Nanobody changes against a GPW/gp25 family protein

The target is a GPW/gp25 family protein from Cyanophyceae: MTGRKNLVQAVLNRLHTRQGELAELGHPDYGSRLHELMGELNSDRTRRLAELYLRQCLAQESRIAEVVEVSFEPPQRDLGLQTTLAAQVILRPVDELATIVLNVTLAL

The starting nanobody, numbered sequentially along its chain: EVQLVESGGGLVQAGGSLRLSCVASGITIGSRYMAWYRQPPGNERDWVATILDGITAYADSVKGRFTVSRDNAKNTLYLQMNSLEPEDTATYYCWDDSTNIWGQGTLVTVSS

The two are predicted to dock like this:
């Protein structure tokens, strides 16, 4: 129980930390580039880049054996306004068959 | 002048394989954010695969069958297409994010 919750929290912390923010503490690669998407439209380009940034960040976490899937909710089109990118990440921890479903939202 | 030129398309039977090439000139492809898209006849352009540094991602419809890669010595982006299906029939385009330049496309036709 605690191991799975610990991994989820560690992943969320890494995703929500700007890569490079901890460089002066000796951790220049820790974090994600997801913050670089702020101010972008929730477009196909943005969602494709967000997936790459998610995979790049999660590849740093040795307790993850595989990122099985990254999917996105489509933007709402009726009102023409969507300022949130909503992703579902399915990952598999090392030495486990069971997966973890992680929901990630990013304000654009 | 920046150019992307695709090649390697053609007619192939279902189950077959093709490798597409996208040769860049005027830029160095390096670790850039680049992609393959495709436009089936009479349809809109769809995303196929992306690459940034060594990280890749694929549309669900091609995952496990297609592989994007690059050869920096030849300044070329590749798309290896295996287990081709008739729905893979499309014009395939190479794209570079930073210049927003597209190639002219290369036609792939998969017969049943």
């Amino acid at each position: 129980m605690t191991g799975r919750k610990n991994l989820v929290q560690a992943v969320l912390n890494r995703l929500h930390t700007r890569q490079g923010e901890l460089a002066e503490l000796g951790h220049p690669d820790y974090g994600s580039r997801l913050h670089e998407l702020m101010g972008e439209l929730n477009s196909d380009r943005t969602r494709r880049l967000a997936e790459l940034y998610l995979r790049q960040c999660l590849a740093q976490e040795s307790r993850i054996a595989e990122v099985v899937e990254v999917s996105f909710e489509p933007p709402q089109r009726d009102l023409g306004l969507q300022t949130t990118l909503a992703a579902q990440v399915i990952l598999r921890p090392v030495d486990e068959l069971a997966t973890i479903v992680l929901n990630v939202t990013l304000a654009l | 002048e920046v150019q992307l030129v695709e090649s390697g398309g053609g007619l192939v039977q279902a189950g077959g394989s093709l490798r597409l090439s996208c040769v860049a000139s005027g830029i160095t492809i390096g670790s850039r954010y680049m992609a393959w898209y495709r436009q089936p006849p009479g349809n809109e352009r769809d995303w196929v695969a992306t690459i940034l540094d060594g990280i890749t991602a694929y549309a669900d419809s091609v995952k496990g069958r297609f592989t994007v890669s690059r050869d920096n010595a030849k300044n070329t982006l590749y798309l290896q297409m295996n287990s081709l299906e008739p729905e893979d029939t499309a014009t395939y385009y190479c794209w570079d994010d930073s210049t927003n330049i597209w190639g002219q496309g290369t036609l792939v036709t998969v017969s049943s």

All structures and outcomes here come from computed predictions of the interface, and none from measurement.

Step 1. With the starting design as the reference, I51Y and D53T together lower predicted affinity sharply. In the reference, both CDR2 residues are marginal to the interface: Ile51 grazes target Leu52, and Asp53 grazes target Gln56. The variant has no reliable pose. Such light contacts do not explain so large a loss, and both changes are dropped.

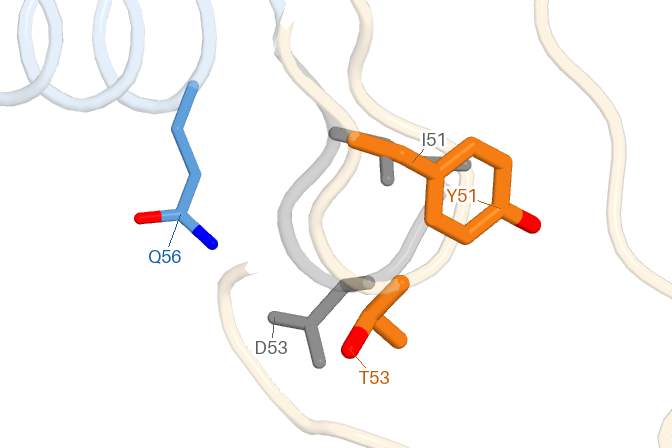
I51Y and D53T are overlaid on the reference pose near target Gln56, with old side chains in gray, new ones in orange and target residues in blue. Dashes in these pictures mark polar contacts in a single prediction; the text goes by what most predictions agree on, which may be fewer bonds.

Step 2. I51N and L52F are evaluated together, and the computed call is strongly unfavorable. The binder's Leu52, in CDR2, normally rests against Leu52 and Tyr53 on a target helix, while the variant cannot be placed with confidence. A rigid ring may fit that hydrophobic surface less well than leucine, although the polar Asn51 could also be responsible. Neither is kept.

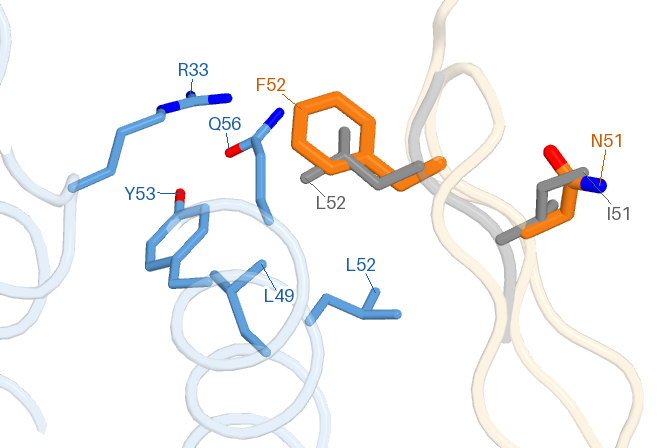
I51N and L52F are overlaid on the reference pose beside target Leu49, Leu52 and Tyr53.

Step 3. Once I51L and W95E are introduced, the nanobody is predicted to be neither a tighter nor a weaker binder. It does adopt a different pose. Leu51 loses the faint contact that isoleucine had with target Leu52. In CDR3, where Trp95 had no stable partner, Glu95 forms a salt bridge with target Lys5. The new arrangement offers no clear advantage, so the reference stays.

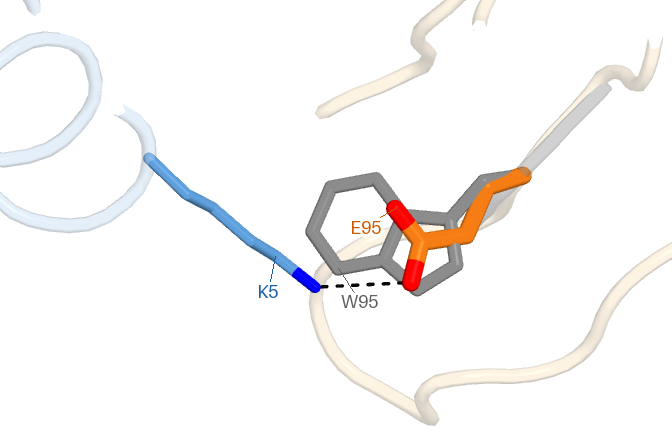
W95E is shown near target Lys5, with the old binder overlaid on the new pose.

Step 4. With D53N and I55V, the binder appears in the model to bind less tightly. Ile55 of CDR2 lies against target Leu52, Arg55 and Gln56, and valine shortens it by one carbon. Asn53 removes a negative charge at the edge of the site. The resulting pose is uncertain and the two effects cannot be separated. Both changes are set aside.

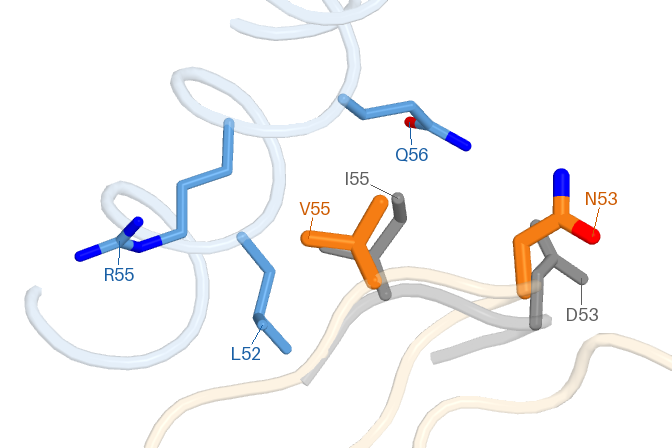
D53N and I55V are shown with target Leu52, Arg55 and Gln56.

Step 5. Relative to the reference, T50P with L52W lowers predicted affinity. Thr50 in CDR2 only brushes target Arg48 and Leu52, but proline would constrain the backbone and remove its amide hydrogen. Tryptophan is also much bulkier than the leucine that meets target Leu52 and Tyr53. Either could explain the lack of a dependable pose, and the pair is discarded.

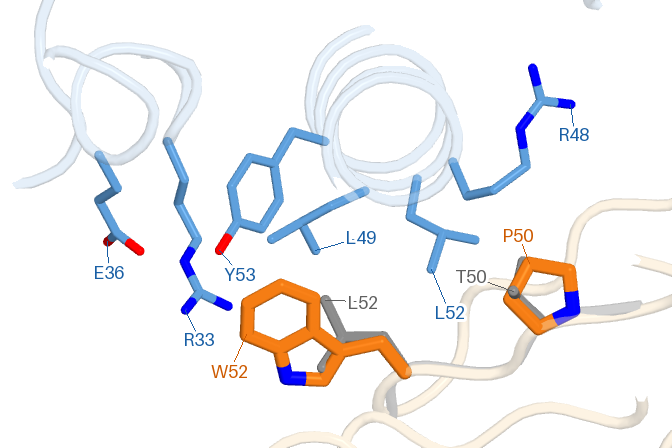
T50P and L52W are overlaid on the reference pose near target Arg48, Leu49, Leu52 and Tyr53.

Step 6. Y33M is assessed alone, and the predicted effect on binding is strongly unfavorable. Tyr33 in CDR1 packs against target Leu49 and Leu52 and hydrogen-bonds to the backbone of target Arg45 and Leu49. With methionine, no convincing pose emerges. Its flexible chain is hydrophobic but probably a poor substitute for a flat ring against this helix, so tyrosine stays.

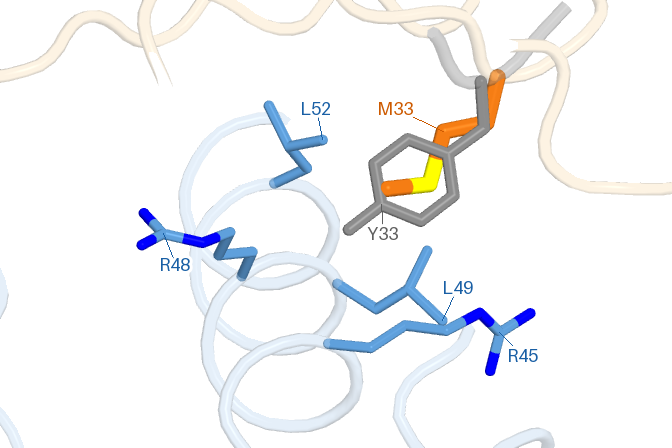
Y33M is shown with target Arg45, Arg48, Leu49 and Leu52.

Step 7. Once Y33S and D97S are in place, the nanobody is modelled as a much weaker binder. Ser33 keeps a hydroxyl but lacks the ring that covers target Leu49 and Leu52. Ser97 removes the CDR3 charge that forms a salt bridge with target Arg45. The variant has no trustworthy pose, either loss may contribute, and neither change carries forward.

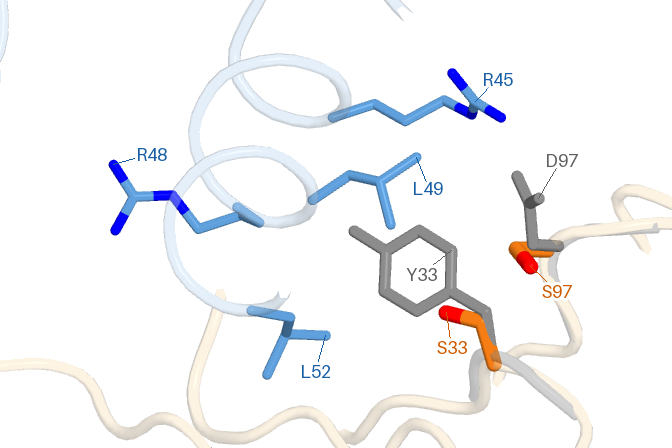
Y33S and D97S are overlaid on the reference pose beside target Arg45, Arg48, Leu49 and Leu52.

Step 8. With I55L, the binder appears to bind far less tightly in the prediction. Isoleucine's packing against target Leu52, Arg55 and Gln56 gives way to an uncertain pose. The two side chains are equal in size and similarly hydrophobic, so shape is the likely issue: isoleucine branches at the beta carbon, and leucine one carbon farther out. The change is dropped.

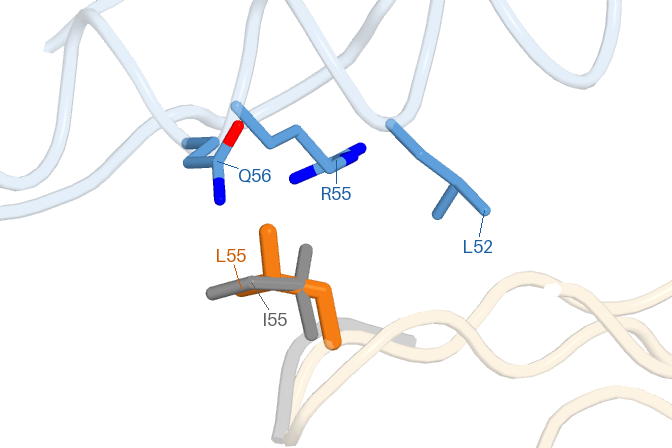
I55L is shown with target Leu52, Arg55 and Gln56.

Step 9. Against the reference, Y33W greatly lowers predicted affinity. Tryptophan is aromatic and can donate a hydrogen bond, yet the model cannot settle on a pose for this variant. The double ring may be too wide for the space tyrosine occupies beside target Leu49 and Leu52. The reference is unchanged.

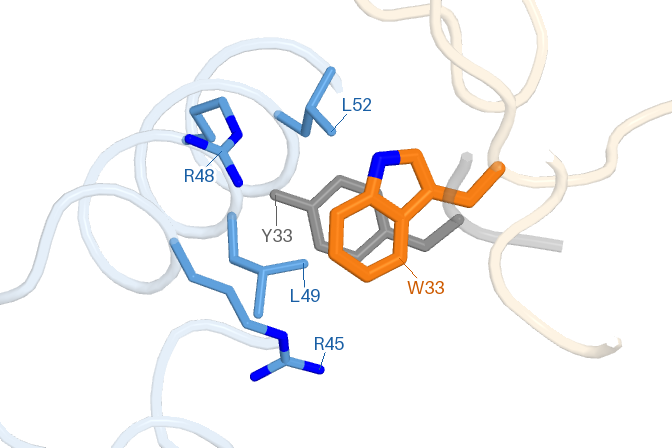
Y33W is shown with target Arg45, Arg48, Leu49 and Leu52.

Step 10. Y33P is evaluated for its effect on binding, and the computed call is unfavorable. Proline's small ring folds back onto the backbone, so it probably cannot reach the target leucines as tyrosine does, and it may distort the end of CDR1. No reliable pose is found, and the change is not kept.

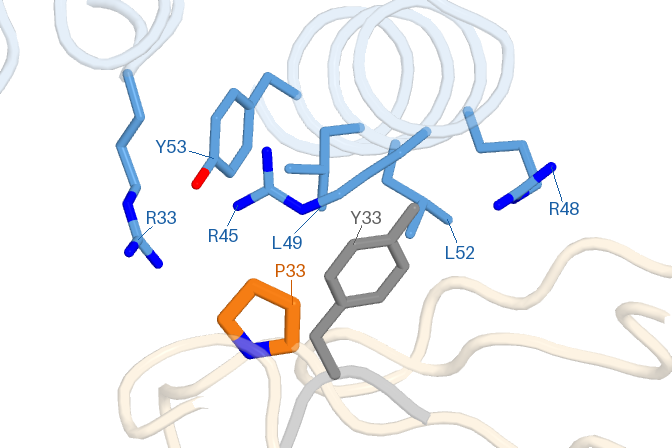
Y33P is shown with target Arg45, Arg48, Leu49, Leu52 and Tyr53.

Step 11. Once D53Y is introduced, the binder is expected to be about as tight as before. Asp53 makes only glancing contact with target Gln56, whereas Tyr53 packs against target His16 in a different pose. The ring finds a partner elsewhere on the target without a net gain, so the reference stands.

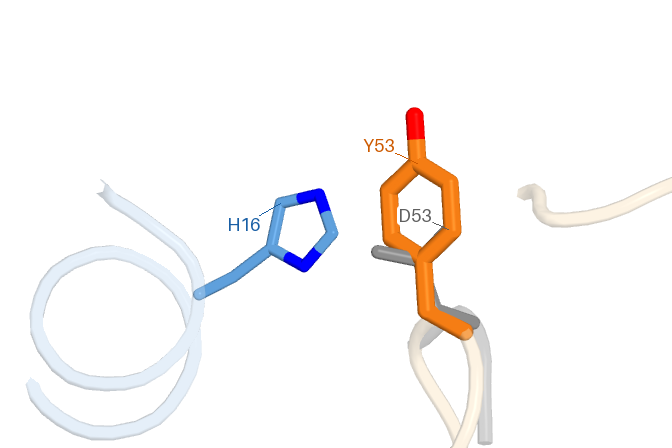
D53Y is shown near target His16, with the old binder overlaid on the new pose.

Step 12. With Y33D and I51T, the modelled binder appears to bind much less tightly. Asp33 puts a short, charged group where a ring lay on target Leu49 and Leu52, and Thr51 makes a barely contacting position more polar. The pose is unreliable. Burying a charge against leucines would be costly, but the pairing leaves the cause open. Both are discarded.

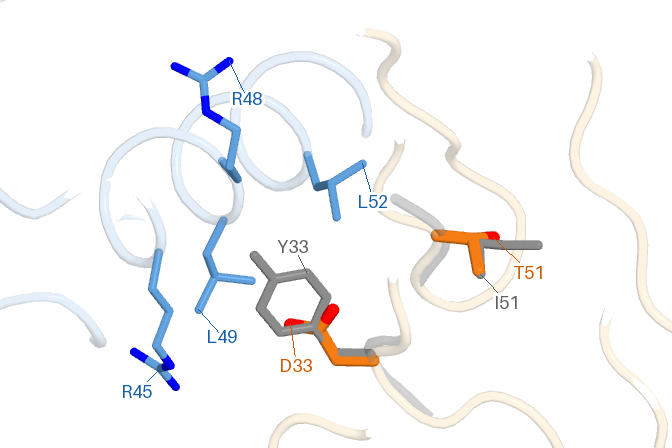
Y33D and I51T are overlaid on the reference pose near target Arg45, Arg48, Leu49 and Leu52.

Step 13. With the reference as the baseline, Y33G and D97Y lower predicted affinity steeply. Gly33 has no side chain to set against the target leucines, and the neutral Tyr97 cannot reproduce the salt bridge to target Arg45. The variant cannot be positioned with any certainty, plausibly because of both losses, and it goes no further.

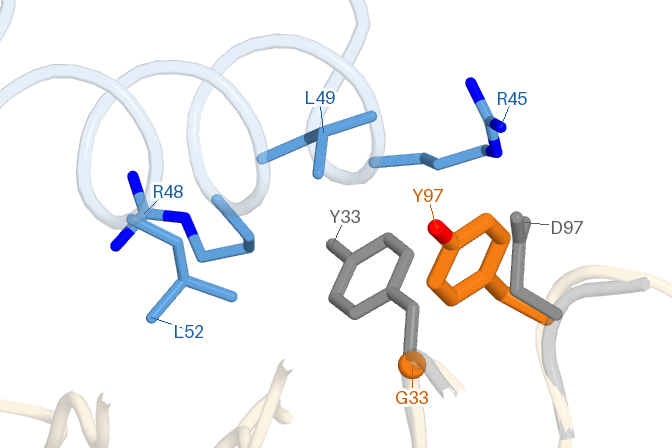
Y33G and D97Y are overlaid on the reference pose beside target Arg45, Arg48, Leu49 and Leu52.

Step 14. Y33F is evaluated alone, and the computed call is strongly favorable. Phe33 gives up tyrosine's hydrogen bonds to the target backbone, keeps the packing on target Leu49 and Leu52, and adds packing on target Arg48. The hydroxyl is therefore dispensable. Together with the earlier substitutions, this suggests that the site suits a six-membered aromatic ring, which may sit better without a polar tip. This variant becomes the reference.

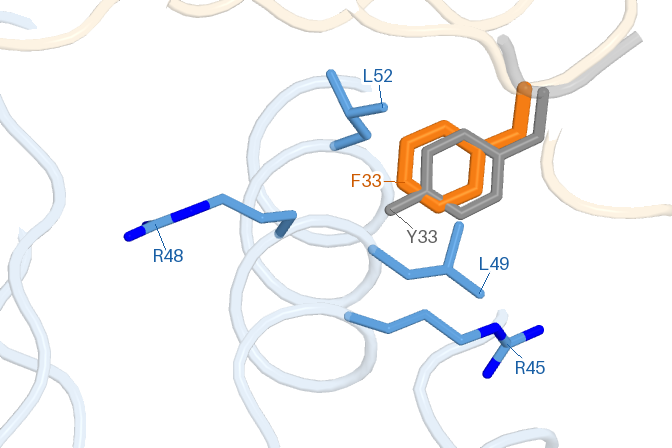
Y33F is shown with target Arg45, Arg48, Leu49 and Leu52.

Step 15. Once I55T and S98E are added, the nanobody becomes a tighter binder in the prediction. Thr55 meets the same target residues as isoleucine: Leu52, Arg55 and Gln56. It retains the beta branch, and its hydroxyl may suit this partly polar surface. Position 98 in CDR3 has no stable target contact before or after. The contacts do not reveal which change helps, and both enter the reference.

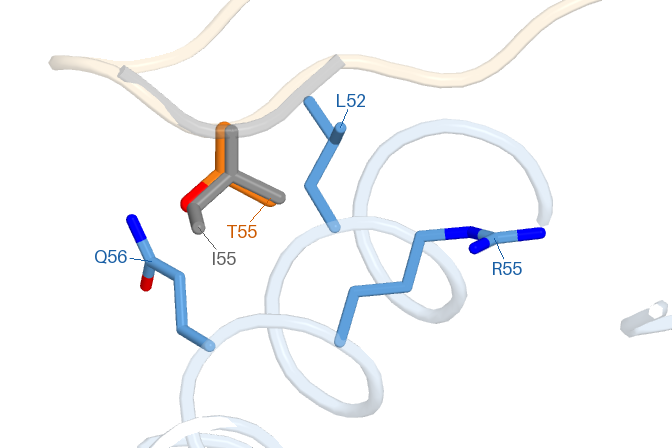
I55T is shown with target Leu52, Arg55 and Gln56.

Step 16. With T50I and G54D, the binder appears to bind more tightly in the model. Thr50 by now packs against target Arg48 and Leu52, and Ile50 meets the same pair with more nonpolar surface, which should suit a leucine and an arginine's aliphatic stem. Position 54 in CDR2 makes no lasting contact as either residue. Elsewhere, binder Asp53 gains a hydrogen bond to target Gln56, while binder Asp46 comes near the like-charged target Asp44. Neither change can be credited alone, and both are carried forward.

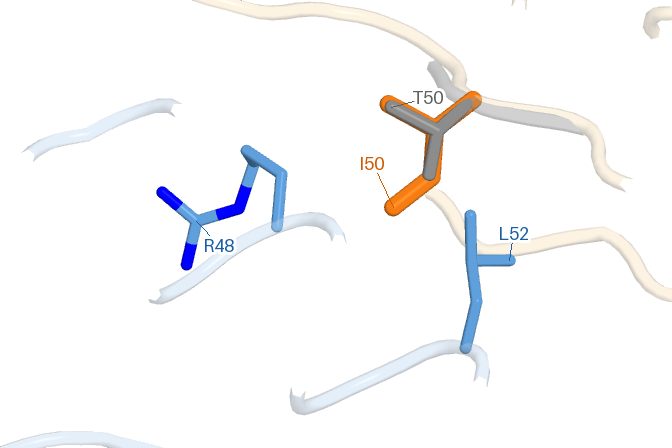
T50I is shown with target Arg48 and Leu52.

Step 17. Compared with the updated reference, L52Y markedly lowers predicted affinity. The binder's Tyr52 still packs on target Leu52 and Tyr53, and it also reaches target Leu49 and the loop residue Arg33, hydrogen-bonding to the latter. However, binder Phe33 loses its packing on target Arg48. The larger side chain may nudge the binder out of its fit despite the extra contacts, consistent with the other aromatic variants at this position. Leucine is retained.

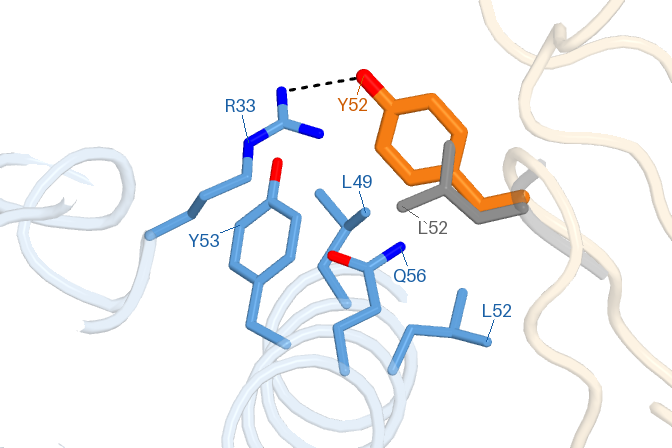
L52Y is shown with target Arg33, Leu49, Leu52, Tyr53 and Gln56.

Step 18. I50T and D97A are evaluated together, and the predicted effect is strongly unfavorable. Thr50 still packs against target Arg48 and Leu52, but Ala97 only skims target Arg45, so the salt bridge is gone. Binder Trp95 now packs on Arg45, and binder Asp46 is no longer close to target Asp44, but these shifts do not compensate. The lost charge pair is a plausible cause, though the smaller residue at position 50 may contribute. Both changes are dropped.

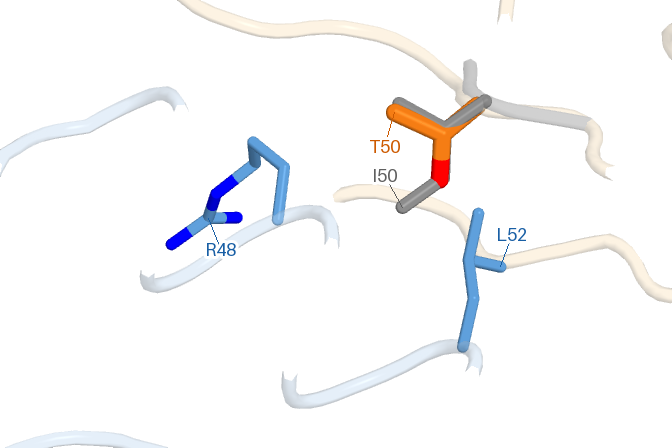
I50T is shown with target Arg48 and Leu52.

The best design overall comes from step 16 and carries Y33F, T50I, G54D, I55T and S98E. It is predicted to bind far better than the starting nanobody, with a confidently modelled interface.

Its sequence is: EVQLVESGGGLVQAGGSLRLSCVASGITIGSRFMAWYRQPPGNERDWVAIILDDTTAYADSVKGRFTVSRDNAKNTLYLQMNSLEPEDTATYYCWDDETNIWGQGTLVTVSS

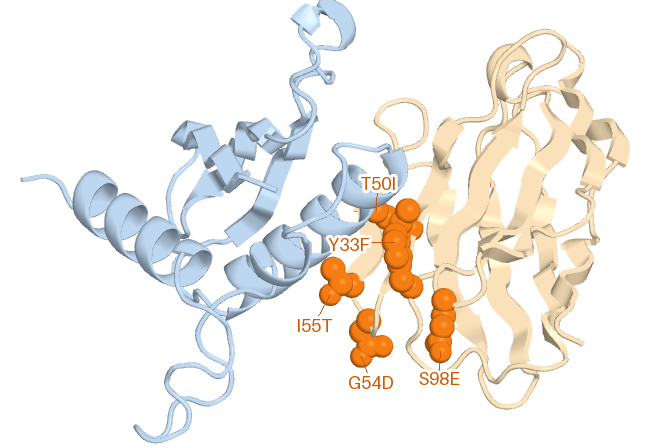
The final complex is shown with the target in pale blue, the binder in pale orange and the side chains that differ from the start as orange spheres.

The predictions favor a binder that covers the target's helical face from Asp44 to Gln56, with nonpolar side chains over Leu49 and Leu52 and polar partners at either end. The clearest preference is phenylalanine at binder position 33, against target Arg48, Leu49 and Leu52. Leucine is favored at binder position 52, against target Leu52 and Tyr53. Beta-branched Ile50 and Thr55 flank it, although each arrived with a second change.

At the ends of the site, the predictions favor keeping binder Asp97 paired with target Arg45, and the final model has hydrogen bonds from binder Tyr37 to target Asp44 and from binder Asp53 to target Gln56. Binder Trp47 and Ala57 add packing on target Arg48 and Glu51, respectively. Like-charge pairs remain, with their effects untested: binder Asp46, Asp60 and Lys63 lie near target Asp44, Glu69 and Arg55, in that order.

The predictions argue against nonaromatic residues or tryptophan at binder position 33, aromatic rings at 52 and leucine at 55. They also disfavor removing the acid at 97, though that was only tried alongside other changes. Throughout, a close match in shape appears to matter more than added bulk or an extra hydrogen bond.